# Shaping a minibinder against mycothiol acetyltransferase

The target is a mycothiol acetyltransferase from Pseudomonadota, or possibly one domain of it. Its site comprises the N-terminal strand, a neighbouring helix and the loop leading into that helix.

Target sequence: MTLHVLPVDYQNPTHRQALVMLLDAYAQDPMGGGEPLAQDVKARLCDDLAARTDAASFIAWLDKAPVGLVNCIEGYSTFKARPLMNIHDIAVLPGHRGTGVGQALLAAAEQHAKSRGCCKLTLEVLTGNSRALKSYLGFGFEPYALDPAAGQASFMQKWL

Starting binder, 76 residues: MNFVVRIIFDDGNQIIFAFPDKEAMKEFFEEIREVIEEYGQVLKFGGKYYLAEADEDSENTIYAREIDEEEAKELI

The binder pairs its second strand with the target's strand, lays its first helix against the target's helix and reaches the loop from the end of its third strand. All structures and binding outcomes here are computed, not measured. Each trial modifies the parent sequence, meaning the best design so far.

## The paired strands and facing helices

The first trial is Q14E. Binder Gln14 pairs with the backbone of target Met1 and Leu3, and both touches and hydrogen-bonds to Thr2. The variant comes out behind in the prediction. It has no reliable pose, so contacts cannot tell us why a charged side chain of nearly the same shape does worse.

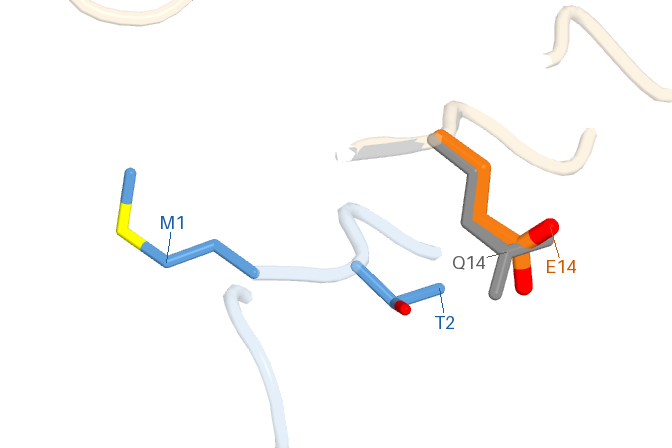
Q14E beside target Met1 and Thr2, with the old side chain gray, the new one orange and target residues blue. Each close-up shows one of several predicted models, with close polar atoms joined by dashes; the text goes by what most predictions agree on, which may be fewer bonds.

A24R replaces a binder alanine that only grazes target Gln111. The prediction is about level, and the parent sequence stays. Arginine reaches target Ser115, and binder Glu31 now rests against target Lys114, but these contacts apparently add little.

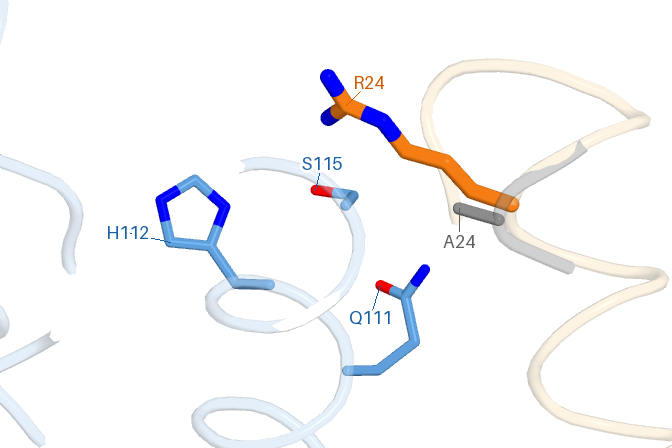
A24R with target Gln111, His112 and Ser115.

One helical turn along, F28I removes a ring lying against target Ala107 and Gln111. This comes out far behind, with no dependable placement of the binder. A short, branched side chain probably cannot cover the surface that the target's small alanine leaves open.

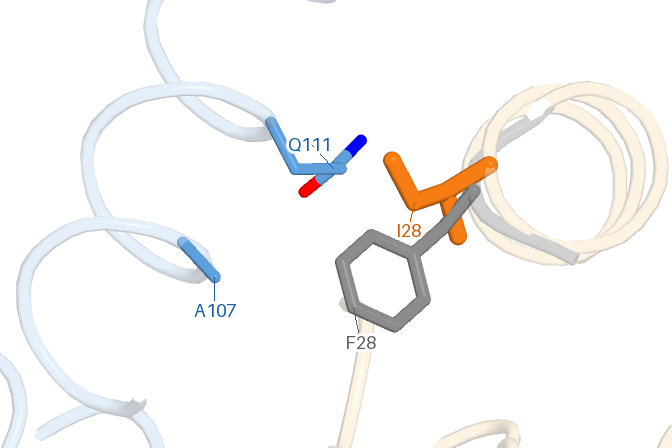
F28I with target Ala107 and Gln111.

M1P changes the binder's first residue, which has no lasting contact with the target. The prediction puts it ahead, and Pro1 enters the parent sequence. Proline makes no steady contact either, so the interface does not explain the gain.

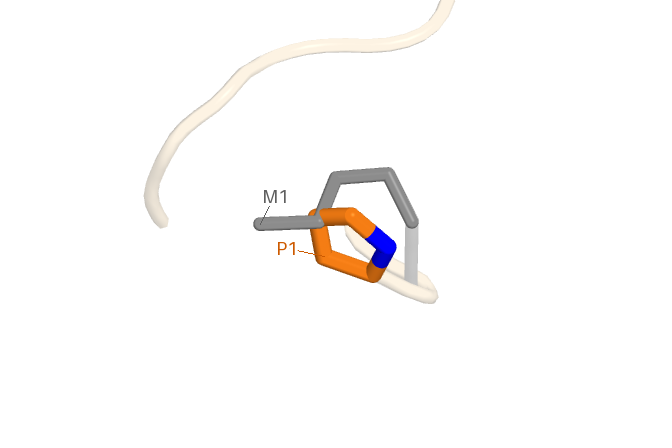
M1P, with no target residue near enough to draw.

F28L tries leucine in place of the ring on target Ala107 and Gln111. It comes out behind. Binder Leu28 still touches Gln111 and adds a backbone hydrogen bond to it, but loses Ala107, suggesting that the ring's reach matters.

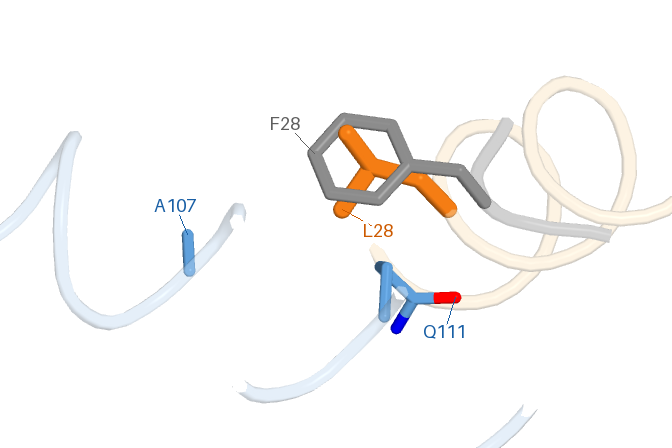
F28L beside target Ala107 and Gln111.

N13D/Q14E/E27R/E31R alters charges on both strand and helix. Binder Asn13 and Gln14 hydrogen-bond to the start of the target strand, Glu27 bonds to target Gln111, and Glu31 forms a salt bridge with target Lys114 while sitting near Glu110. The combination falls far behind in the prediction, without a credible pose. Reversing the charge opposite Lys114 may contribute, but Q14E was already unfavorable alone, and the effects cannot be separated.

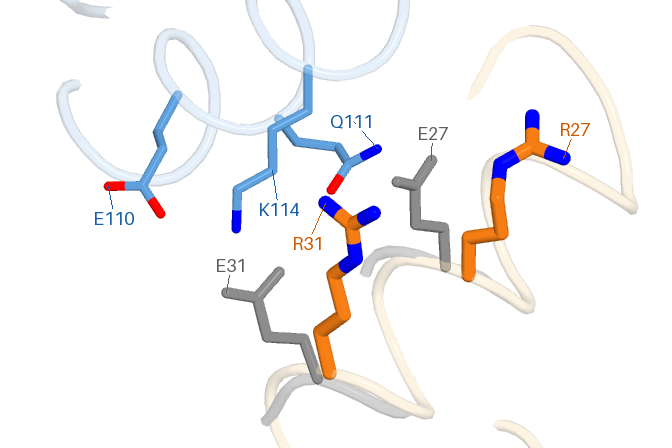
E31R and E27R overlaid on the parent's pose, with target Glu110, Gln111 and Lys114.

I15Y enlarges a binder strand residue that nestles against target Leu3. Tyrosine comes out far behind, and the binding arrangement becomes uncertain. Its bulky ring and hydroxyl probably fit poorly in this hydrophobic space.

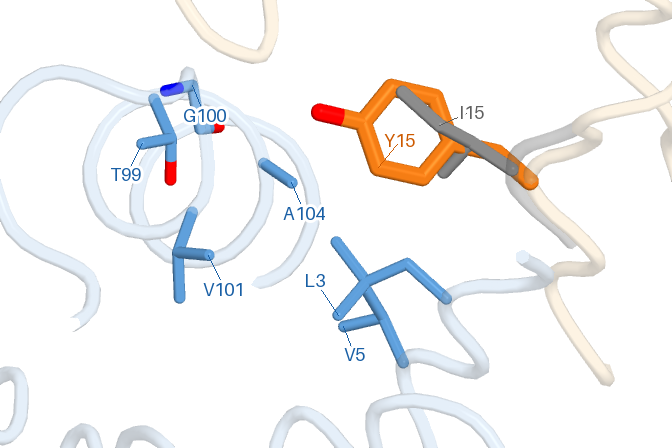
I15Y overlaid on the parent's pose, among target Leu3, Val5, Thr99, Gly100, Val101 and Ala104.

F28Y adds a hydroxyl to the ring covering target Ala107 and Gln111. The prediction leaves it far behind, with no trustworthy pose. Aromaticity alone seems insufficient, perhaps because the hydroxyl lacks room or a hydrogen-bond partner.

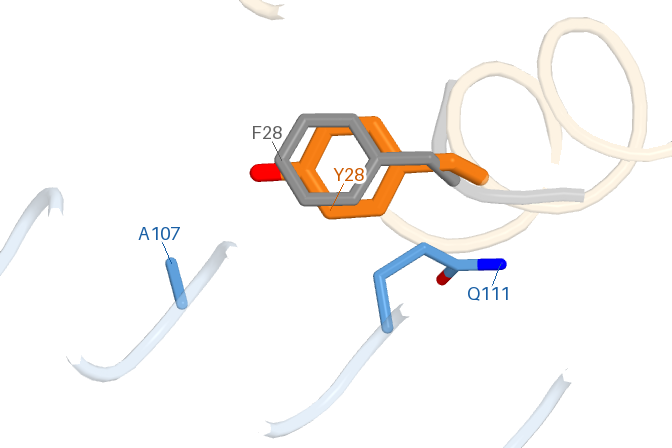
F28Y next to target Ala107 and Gln111.

Further along the binder helix, V35R replaces a valine with no persistent target contact. It comes out far ahead in the prediction and joins Pro1 in the parent sequence. Arg35 forms a salt bridge with target Glu110. The long, positive side chain reaches a charge that valine could not engage, which presumably outweighs its proximity to target Lys114.

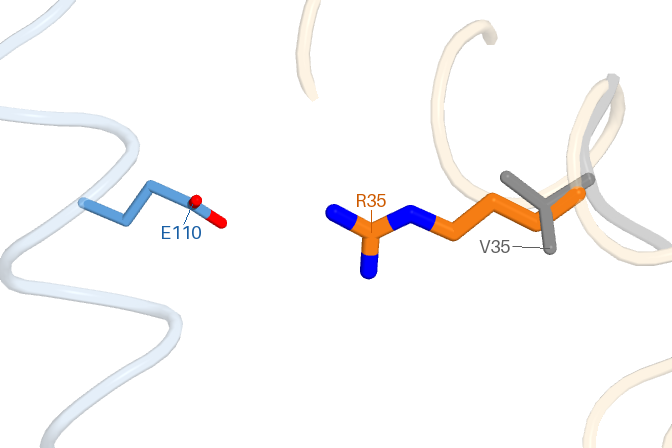
V35R with target Glu110.

## Along the binder's second strand

N13V/Q14I/F19Y/E27D changes the two binder amides at the target's N-terminus, along with Phe19 and Glu27, which both touch target Gln111, the latter also by a hydrogen bond. This set lands far behind and cannot be placed reliably. Lost polar contacts are a plausible cause, though no single substitution can be blamed.

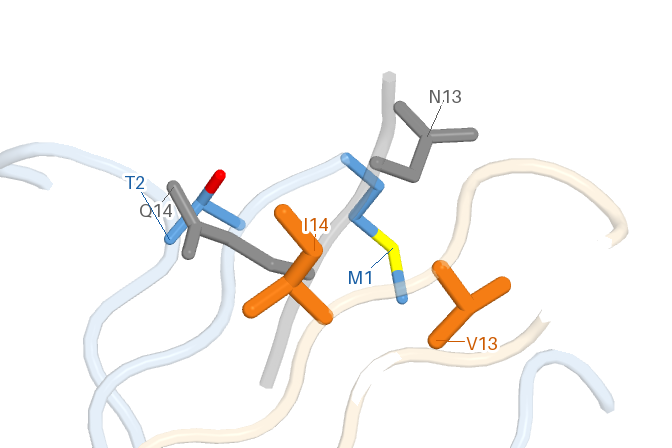
Q14I and N13V beside target Met1 and Thr2.

Next is I16M/A24V/F28N/F45L. Binder Ile16 lies on target Thr2 and His4 while pairing with the backbone of Leu3 and Val5. Ala24 brushes target Gln111 and Ser115, Phe28 covers Ala107 and Gln111, and Phe45 meets Leu3. The variant comes out far behind, its pose unresolved. Removing two interface rings at once probably costs too much packing, although the other changes may contribute.

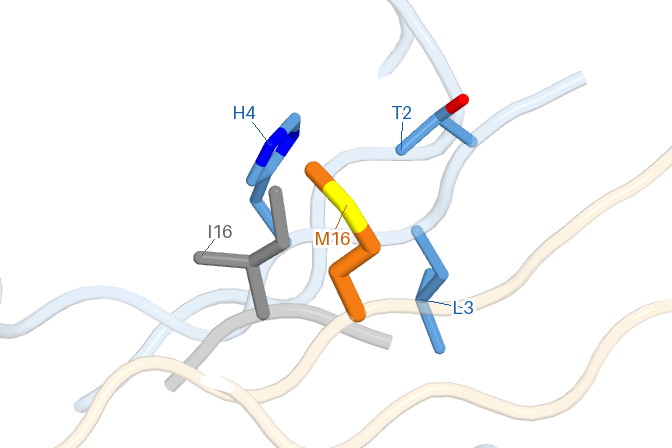
I16M with target Thr2, Leu3 and His4.

N13K/I16V/A18M/F28L revisits binder Ile16 on the target strand and Phe28 on the target helix. It also changes Asn13, which bonds to the backbone of target Met1, and Ala18, which pairs with target Val5. In the prediction it trails far behind, with no convincing complex. F28L was unfavorable alone in an earlier parent sequence and may account for part of this.

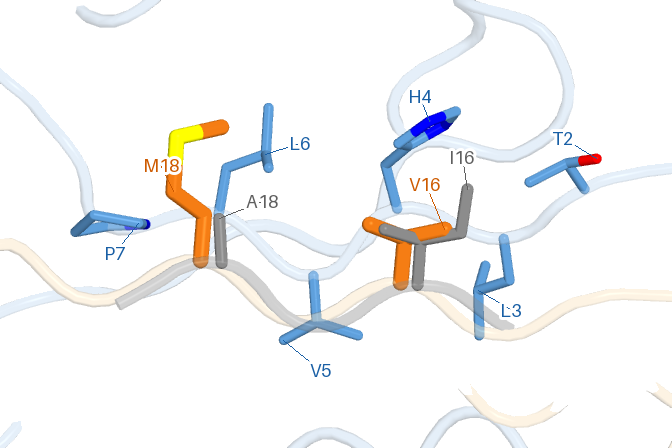
I16V and A18M along target Thr2 through Pro7.

I16L/A18S/F19Y/F28R alters two strand-pairing residues and both binder rings touching target Gln111. It comes out far behind. The pairing survives, and Ser18 adds a hydrogen bond to target His4 and contact with Leu6. However, Tyr19 only skims Gln111, and binder Glu27 loses its hydrogen bond there. Arg28 keeps Gln111 but gives up Ala107 and brings positive charge near target Lys114. The losses along the helix seem to outweigh the added strand contacts.

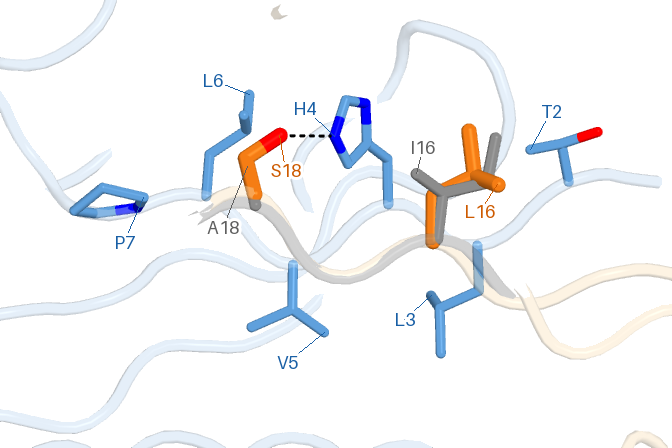
I16L and A18S along target Thr2 through Pro7.

F17L replaces a binder ring spanning Val5 on the target strand and Ala104 and Ala107 on the target helix. Leucine finishes far behind in the prediction, with no well-defined pose. It is hydrophobic too, but probably too small to bridge both elements.

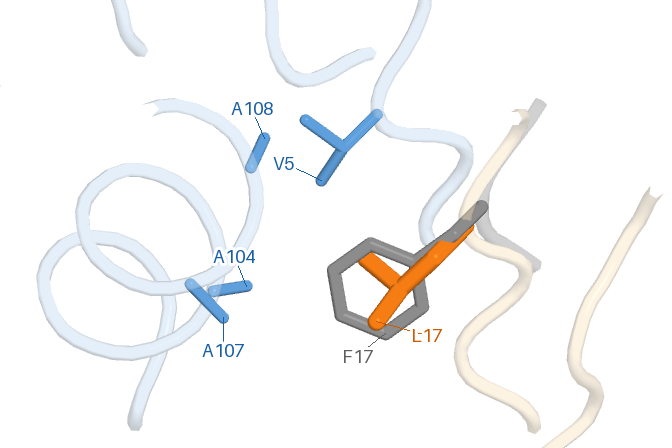
F17L among target Val5, Ala104, Ala107 and Ala108.

## The rim of the interface

N13D/A24E/E27A/E31D redistributes the binder's acidic groups. In the parent sequence, Asn13 bonds to target Met1, Ala24 grazes Gln111 and Ser115, Glu27 bonds to Gln111, and Glu31 pairs with Lys114. The set comes out ahead, and all four substitutions are carried forward.

Binder Glu24 now touches and hydrogen-bonds to target Ser115, while Ala27 hardly reaches Gln111. Asp13 keeps the Met1 bond, and Asp31 keeps the salt bridge, still near target Glu110. Elsewhere, binder Lys44 trades its bond to target Gly98 for a backbone bond to Gln103, Phe45 shifts from target Leu3 to Gly100 and Gln103, and Gln14 loses its hydrogen bond to target Thr2. The Ser115 bond may help, but no substitution can be credited separately.

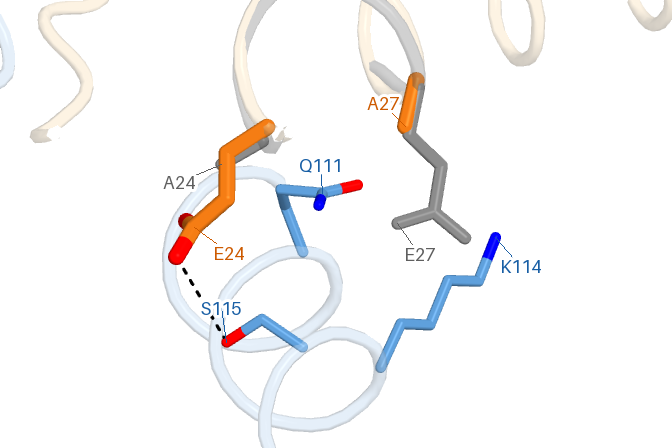
A24E and E27A with target Gln111, Lys114 and Ser115.

M25A trims a binder helix residue with no steady target contact. The prediction places it behind. Alanine makes none either, yet binder Phe45 returns to target Leu3 and Lys44 releases Gln103, while Gln14 and Gly46 bond to target Thr2 and Thr99, respectively. Met25 may support the interface indirectly through the binder's own packing.

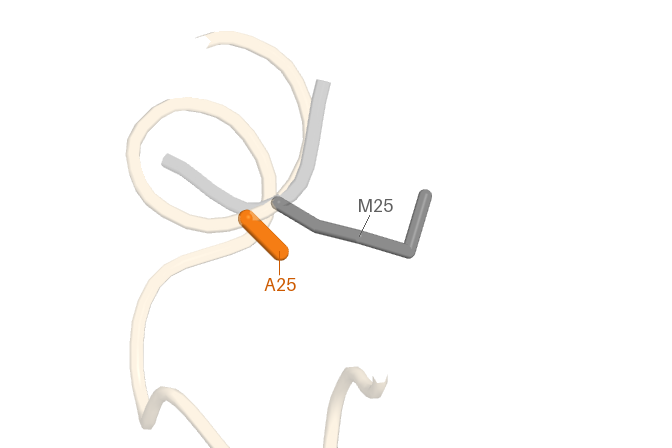
M25A, with no target residue close enough to show.

A18G removes the methyl group from the binder residue paired with target Val5. It comes out roughly even, so the parent sequence keeps alanine. The pairing persists, probably because it needs only backbone atoms, although binder Gln14 no longer rests on target Thr2.

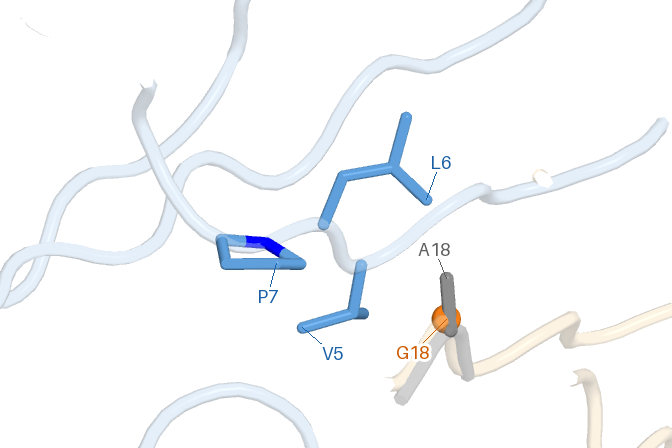
A18G beside target Val5, Leu6 and Pro7.

## The whole interface

The best design carries M1P/N13D/A24E/E27A/E31D/V35R and comes out far ahead of the start, with a confidently predicted interface.

Final sequence: PNFVVRIIFDDGDQIIFAFPDKEEMKAFFEDIRERIEEYGQVLKFGGKYYLAEADEDSENTIYAREIDEEEAKELI

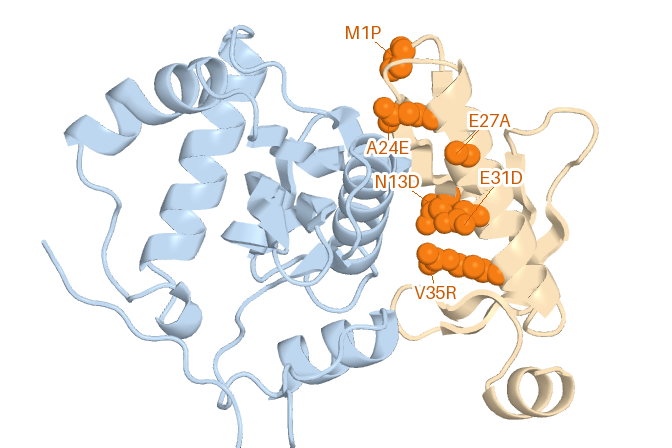
The final complex, with the target pale blue, the binder pale orange and side chains that differ from the start as orange spheres.

The predictions favor a binder whose residues 14, 16 and 18 pair with the target's N-terminal strand, backed by closely fitted hydrophobic side chains. These are Ile15 on target Leu3, Ile16 on Thr2 and His4, Phe17 across Val5, Ala104 and Ala107, and Phe28 on Ala107 and Gln111. Binder Phe19 and Phe45 extend this packing, though neither was varied alone. Position 14 prefers glutamine to glutamate, while 18 accepts alanine or glycine.

Along the target helix, the predictions favor complementary polar groups, most clearly binder Arg35 opposite Glu110. An acid at 31 facing target Lys114 and Glu24 facing Ser115 also fit, with support only from a combined change. Away from the contact surface, Pro1 and Met25 are worth keeping. The changes to avoid are tyrosine at 15, leucine at 17, and either a smaller aliphatic side chain or an added hydroxyl at 28.